Engineer: The target is an SH3 domain-containing protein from Eubacteriales, possibly a single domain: MIGIKNETAEAEEVWYRVRKTWADAATQKGAFHSLENAKRCADENEGYSVFDESGKVIYSNATFTPYLVRVSIEDLNIRKGPGTDYDKTGKYTGKGAFTIVEEAEGKGASLWGLLKSYQKNRDGWISMDYAEKV

The starting minibinder is: SKLLKKIIKLAKKLLKIIYPFMSKDVREFIKEMLKEAKKNGDEKIALNVLNGLYIAMKANKKTKKEAKKYDKEFEELKEEFDKENQ

Folding the sequences together gives this model.
């Protein structure tokens, strides 16, 4: 309870770093205690993101280029989030061509992709281990 | 079907617009998918290809404005598909 009242102190103890990727520290454009200043820095540098101290993306000025994938299996699960620890939607992609509009890391696959279908009830996350980039 | 013809016609229009921004492999894949959709009467595959082209055009600064001209037509096709129960 007491820690909640010290948002300013927590902000002063927290660094927000602006980089192209977390792993590439050499790209760092700045480090800020102010998230607002970090966001401004990222906005001035196309393709850059704001990371917290653990390397989690807090804000991004990176654009994602959607791409098509081919799915050749009938039973690829569509999940509510990027990982096997997220619930299945109960729907499969089926075989075909599908558009990926986001990527994320998660349990159970080397990469997860956010599927954007012509039908909204088939949107969700799929394992990219079963999809071939076109 | 009448709907399939509309979907493929729009997909070919959009493909022409974004064509210069695609690799050879992507161009050939899309043409193959549209050809197969037409041959098999597969409105779902055709609409999914059209959706992918539309998304790609919206994400490209050089084609985004042109893509907006098709917003209404694309929404109408999706509504027609849903009305026919896909």
């Amino acid at each position: 309870m007491i820690g909640i009242k010290n948002e300013t102190a927590e902000a002063e103890e927290v660094w927000y770093r602006v980089r192209k990727t977390w792993a590439d520290a050499a790209t760092q454009k700045g480090a800020f205690h102010s998230l607002e200043n970090a966001k401004r820095c990222a906005d001035e540098n196309e393709g850059y993101s704001v990371f917290d101290e653990s390397g989690k993306v807090i804000y991004s000025n990176a654009t994602f280029t959607p791409y098509l994938v081919r799915v050749s299996i009938e039973d690829l699960n569509i999940r509510k989030g990027p990982g096997t620890d997220y619930d299945k939607t109960g729907k499969y992609t089926g075989k075909g061509a599908f558009t990926i509009v986001e990527e994320a890391e998660g349990k159970g696959a080397s990469l997860w992709g956010l599927l954007k279908s012509y039908q909204k009830n088939r949107d969700g996350w799929i394992s990219m281990d079963y999809a071939e980039k076109v | 079907s009448k709907l399939l013809k509309k979907i493929i016609k729009l997909a070919k229009k959009l493909l022409k617009i974004i064509y210069p921004f695609m690799s050879k492999d992507v161009r050939e894949f899309i043409k193959e998918m549209l050809k197969e959709a037409k041959k098999n009467g597969d409105e779902k595959i055709a609409l999914n290809v059209l959706n992918g082209l539309y998304i790609a055009m919206k994400a490209n600064k050089k084609t985004k404005k042109e893509a907006k001209k098709y917003d209404k037509e694309f929404e109408e096709l999706k509504e027609e598909f849903d009305k026919e129960n896909q």

Analyst: All structures and binding effects here are computed, not measured.

Engineer: True or false: the binder swap Leu47Phe would outperform the start, our reference.

Analyst: False, it is predicted to underperform. Leu47, in helix 3, has no stable target contact, and the phenylalanine candidate cannot be placed reliably, so contacts don't explain the loss.

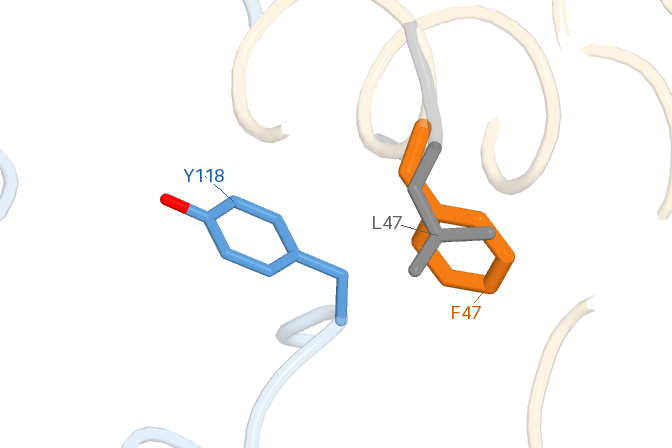
Leu47Phe near target Tyr118, with the old side chain gray, the new one orange and the target blue. Each close-up shows one of several predicted models, with close polar atoms joined by dashes; some don't hold up in repeat predictions, and the text doesn't count them.

Engineer: Does Asp25Leu + Asn51Asp + Gly52Thr + Ile55Glu improve recognition?

Analyst: No, predicted recognition worsens, and the pose is uncertain. Binder Ile55 normally nestles against target Pro66, Thr99, Val101 and Lys116. A charge may suit that largely nonpolar patch poorly, though no swap is isolated.

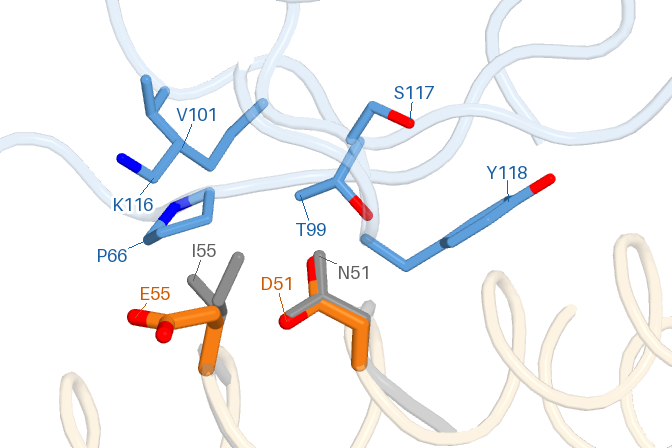
Ile55Glu and Asn51Asp, overlaid on the reference pose, near target Pro66, Thr99, Lys116 and Tyr118.

Engineer: How would you categorise Asp25Val + Lys44Ser + Ile55Leu + Gln86Arg: affinity-enhancing, reducing or neutral?

Analyst: Affinity-reducing, as modelled. Leucine keeps binder position 55 hydrophobic but branches differently. Without a dependable pose, the cause stays open.

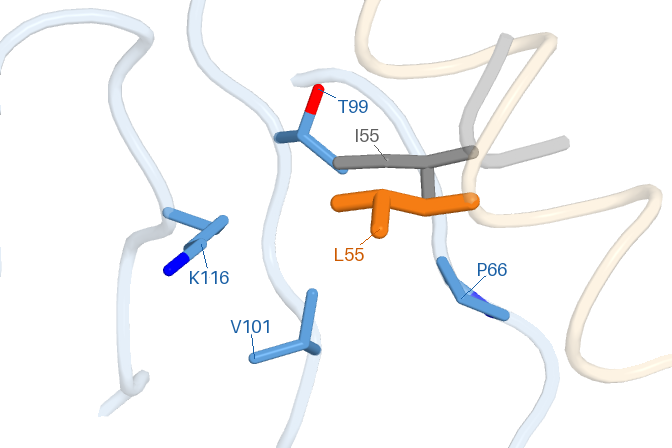
Ile55Leu beside target Pro66, Thr99, Val101 and Lys116.

Engineer: Is Gly52Gln an improvement over the reference?

Analyst: No, a predicted step backward. Gly52, in binder helix 3, just grazes target Thr99. Glutamine adds a flexible polar arm that may find no good fit, and no clear pose emerges.

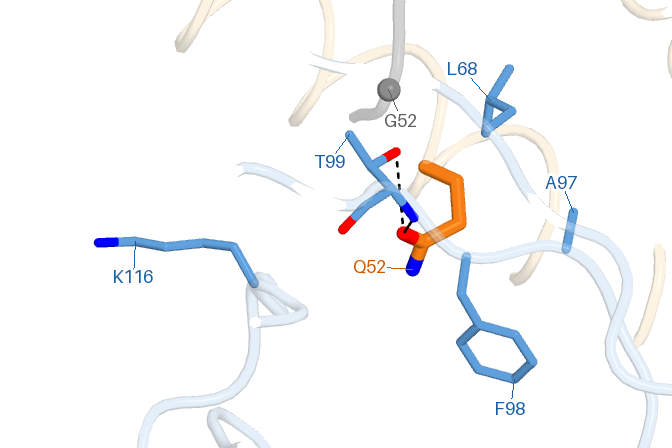
Gly52Gln near target Leu68, Ala97, Phe98 and Thr99.

Engineer: Asn51Tyr: keep or toss?

Analyst: Toss; computed binding worsens. Binder Asn51, also in helix 3, hydrogen-bonds to the target's Lys116 backbone and rests against its Tyr118. Tyrosine may be too bulky to preserve that bond, though its placement is unresolved.

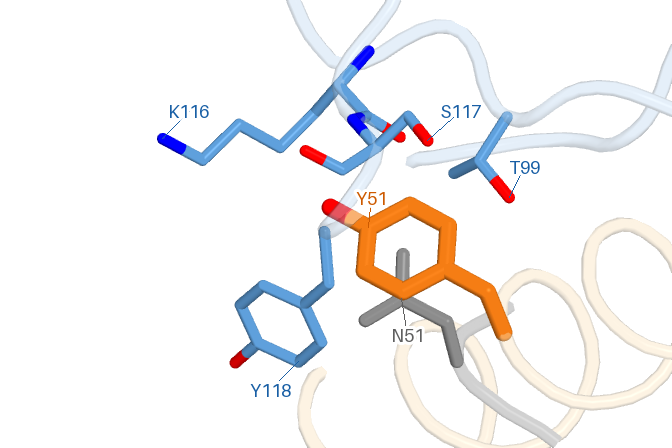
Asn51Tyr near target Thr99, Lys116, Ser117 and Tyr118.

Engineer: True or false: Ile55Met would beat the reference.

Analyst: False, it is expected to bind less well, and its pose is unreliable. Flexible methionine may fill the patch around target Pro66 and Val101 less snugly than branched isoleucine.

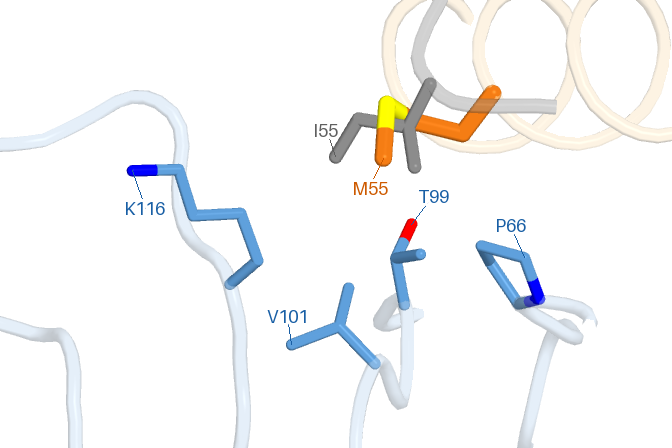
Ile55Met beside target Pro66, Thr99, Val101 and Lys116.

Engineer: Does Val26Ala + Ile30Val + Ile55Leu + Lys78Thr improve recognition?

Analyst: No, predicted recognition is about the same, so the reference stays. Binder Val26 and Ile30, in helix 2, meet target Val134 and Leu68 respectively, and both shrink here. The new pose is too doubtful to explain the tie.

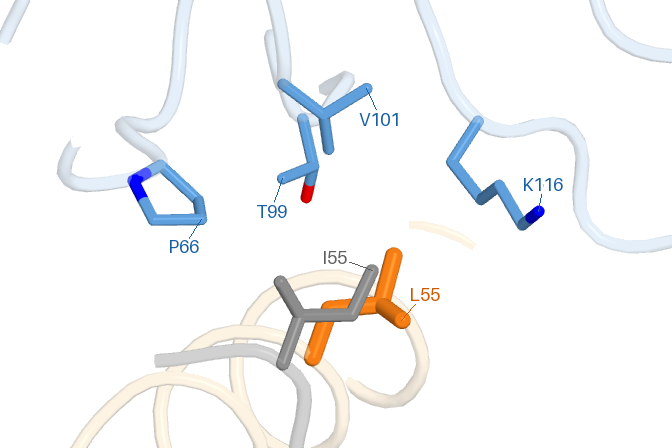
Ile55Leu with target Pro66, Thr99, Val101 and Lys116.

Engineer: Is Asn51Glu affinity-enhancing, reducing or neutral?

Analyst: Affinity-reducing, by prediction. Glutamate's side chain cannot donate a hydrogen bond, which may cost the link to target Lys116, but there is no firm pose to confirm it.

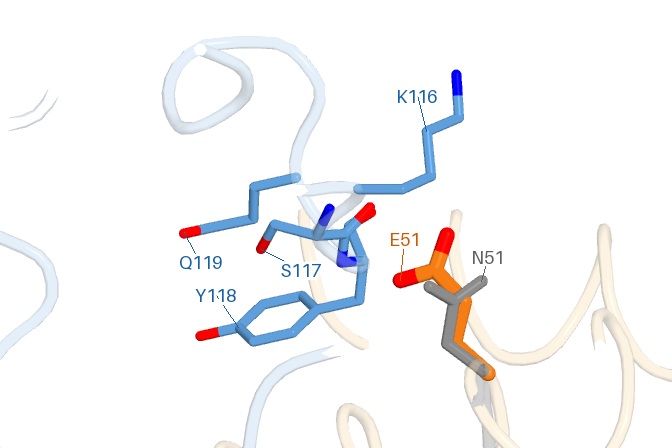
Asn51Glu, overlaid on the reference pose, near target Lys116, Ser117, Tyr118 and Gln119.

Engineer: Is Asn51His an improvement?

Analyst: No, modelled binding slips, and the pose is again unsettled. Histidine can donate a hydrogen bond, so asparagine's size and geometry probably matter too.

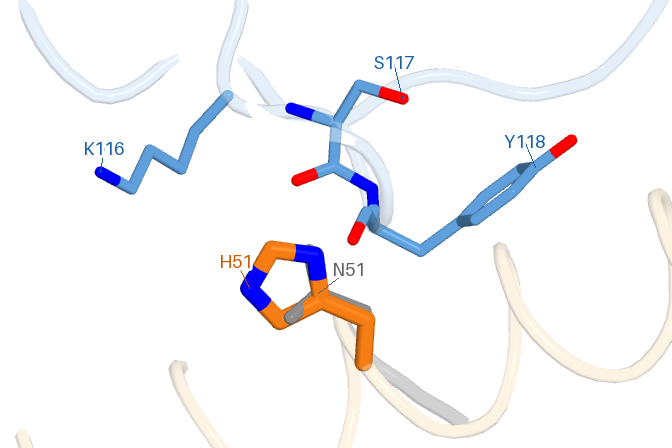
Asn51His, overlaid on the reference pose, near target Lys116, Ser117 and Tyr118.

Engineer: Val26Ala alone: keep or toss?

Analyst: Keep; predicted binding improves, making this the reference. Alanine still touches target Val134, while binder Asp82 gains a hydrogen bond to target Gln119. The smaller side chain may let the binder settle differently.

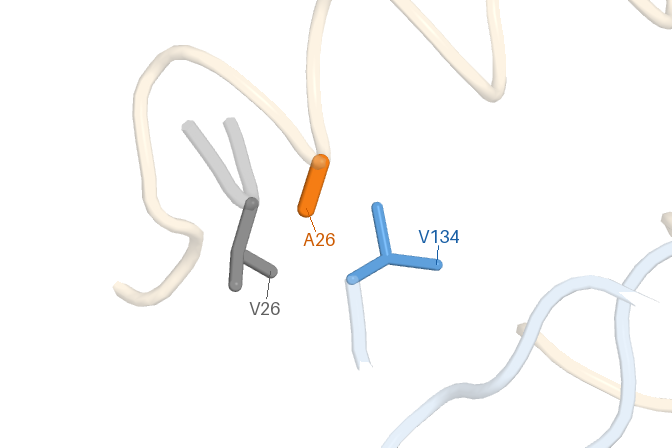
Val26Ala beside target Val134.

Engineer: True or false: Asn48Asp would outperform this reference.

Analyst: False, predicted binding is far worse, with no trustworthy pose. In the reference, Asn48 of binder helix 3 lies against target Phe98 and hydrogen-bonds to Tyr118 and the backbone of Thr93 and Lys95. Aspartate replaces the amide donor with a negative charge, plausibly breaking that network.

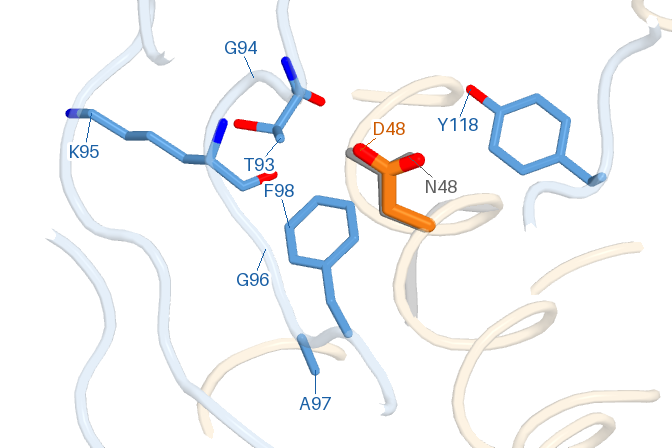
Asn48Asp, overlaid on the reference pose, near target Thr93, Lys95, Phe98 and Tyr118.

Engineer: Does Lys44Asp + Asn48Asp + Asn51Gln + Leu53Phe improve recognition?

Analyst: No, computed recognition worsens. The binder shifts: its Asp44 leaves a like charge, target Arg122, and its Asp48 bonds to target Ser117, Tyr118 and Gln119. Binder Gln51 bonds to target Thr99, and Phe53 reaches target Leu68. These gains may not repay the lost bonds to target Thr93, Lys95 and Lys116, or helix 2's lost hold on target Val134.

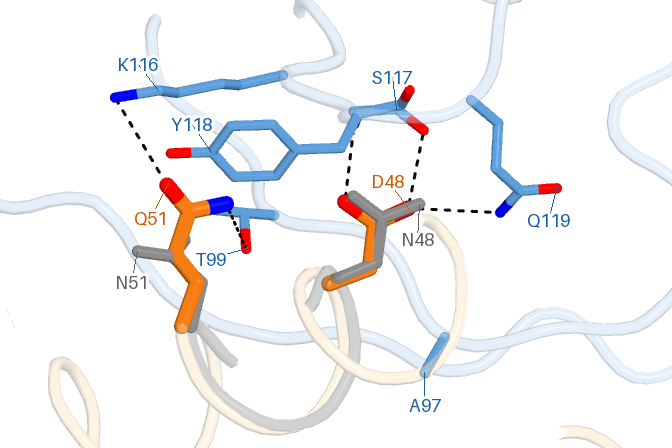
Asn48Asp and Asn51Gln, with the old binder overlaid on the new pose, near target Thr99, Ser117, Tyr118 and Gln119.

Engineer: Which category fits Gly52His: enhancing, reducing or neutral?

Analyst: Affinity-enhancing in the prediction, so it becomes the reference. Glycine offers only a backbone hydrogen bond to target Thr99. Histidine bonds to Thr99 too, and presses against it and target Tyr67 and Leu68. The pose shifts, bringing binder Phe29 onto target Leu68 and taking binder Ala26 off target Val134. A flat polar ring may fit where glutamine, in the starting design, does not.

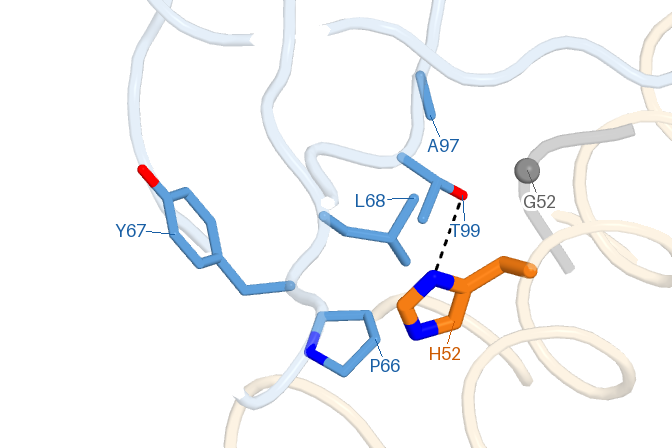
Gly52His beside target Tyr67, Leu68 and Thr99.

Engineer: Is Leu47Gly an improvement?

Analyst: Yes, a large predicted improvement, and it is carried forward. Binder Leu47 now leans on target Tyr118, which glycine hardly reaches. Binder Asn48 trades packing on Tyr118 for a bond to its backbone and contact with target Phe98, and binder Lys44 meets target Gln119, although Asn51 loses its bond to target Lys116. Removing bulk may give Tyr118 room, consistent with phenylalanine's poor showing.

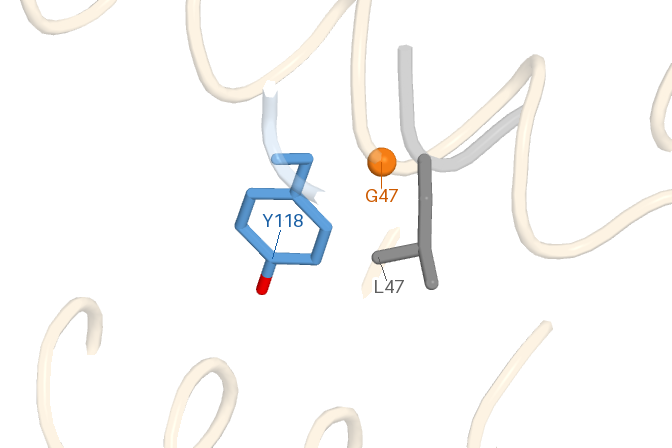
Leu47Gly beside target Tyr118.

Engineer: Lys78Val: keep or toss?

Analyst: Toss; expected binding worsens. Lys78, in binder helix 4, both touches and hydrogen-bonds to target Tyr118. Valine keeps only the packing, and the missing bonds probably outweigh contacts gained elsewhere.

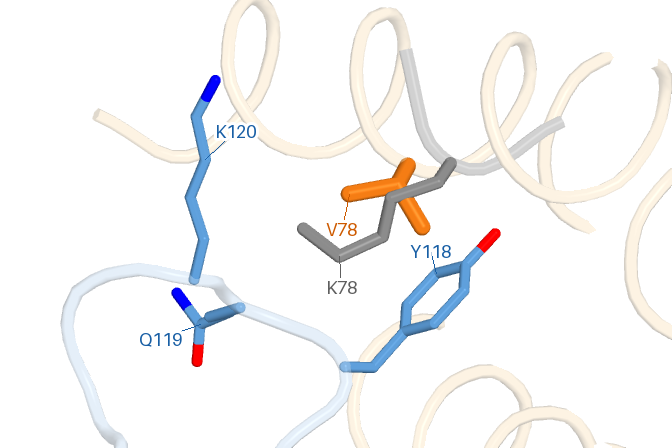
Lys78Val near target Tyr118, Gln119 and Lys120.

Engineer: True or false: Asp25Lys + Ala26Val + Met33Gln + Ala56Val would outperform the reference.

Analyst: True, it is predicted to bind better and becomes the reference. Binder Lys25 and Val26 sit against target Val134, which their predecessors only brush. Binder Gln33 and Val56 remain marginal, and His52 loses its packing against target Thr99. Better coverage of Val134 may help, but no single swap can take the credit.

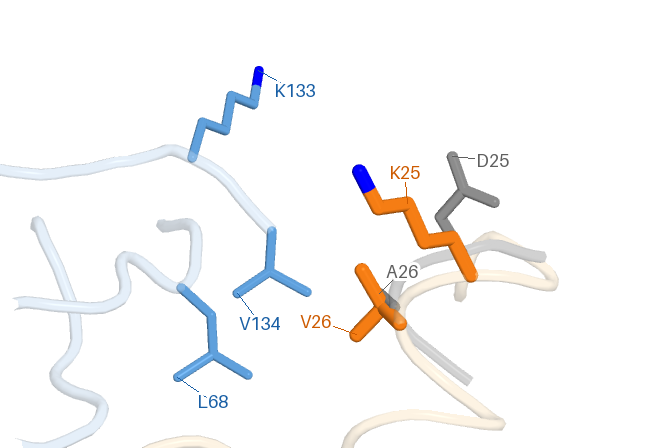
Asp25Lys and Ala26Val near target Leu68, Lys133 and Val134.

Engineer: Which candidate is best overall?

Analyst: That one, with a confidently modelled interface and far better predicted binding than the start. It carries Asp25Lys + Met33Gln + Leu47Gly + Gly52His + Ala56Val, with position 26 back to valine: SKLLKKIIKLAKKLLKIIYPFMSKKVREFIKEQLKEAKKNGDEKIAGNVLNHLYIVMKANKKTKKEAKKYDKEFEELKEEFDKENQ

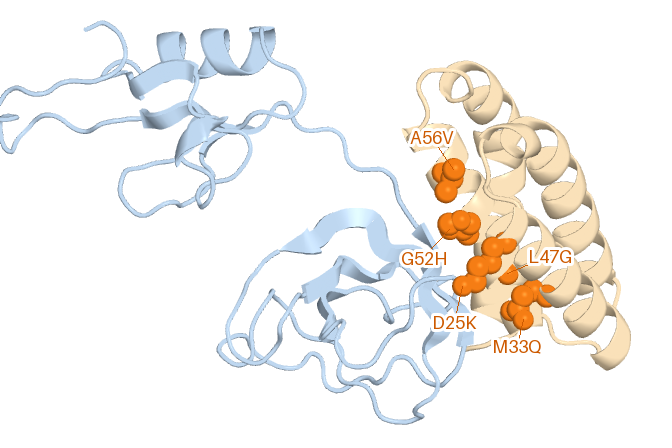
The final complex, with the target pale blue, the binder pale orange and side chains that differ from the start as orange spheres.

Engineer: What does this target want from a binder?

Analyst: In helix 3, the predictions favor short, neutral amides at 48 and 51, facing target Phe98 and Tyr118, with minimal bulk at 47. They favor histidine at 52, to cover target Tyr67 and Leu68 while bonding to Thr99, and isoleucine at 55 against target Pro66, Thr99 and Lys116.

On one flank, binder Phe29 spans target Leu68, Arg70, Ala97 and Val134, while Lys25 and Val26 add to that Val134 contact; the better size at 26 seems to depend on context. On the other, binder Leu50, Phe74, Phe81 and a hydrogen-bonding Lys78 surround target Tyr118. The predictions argue against aspartate at binder position 48, large side chains at 47, bulkier or acidic ones at 51, glutamine at 52, methionine at 55 and valine at 78.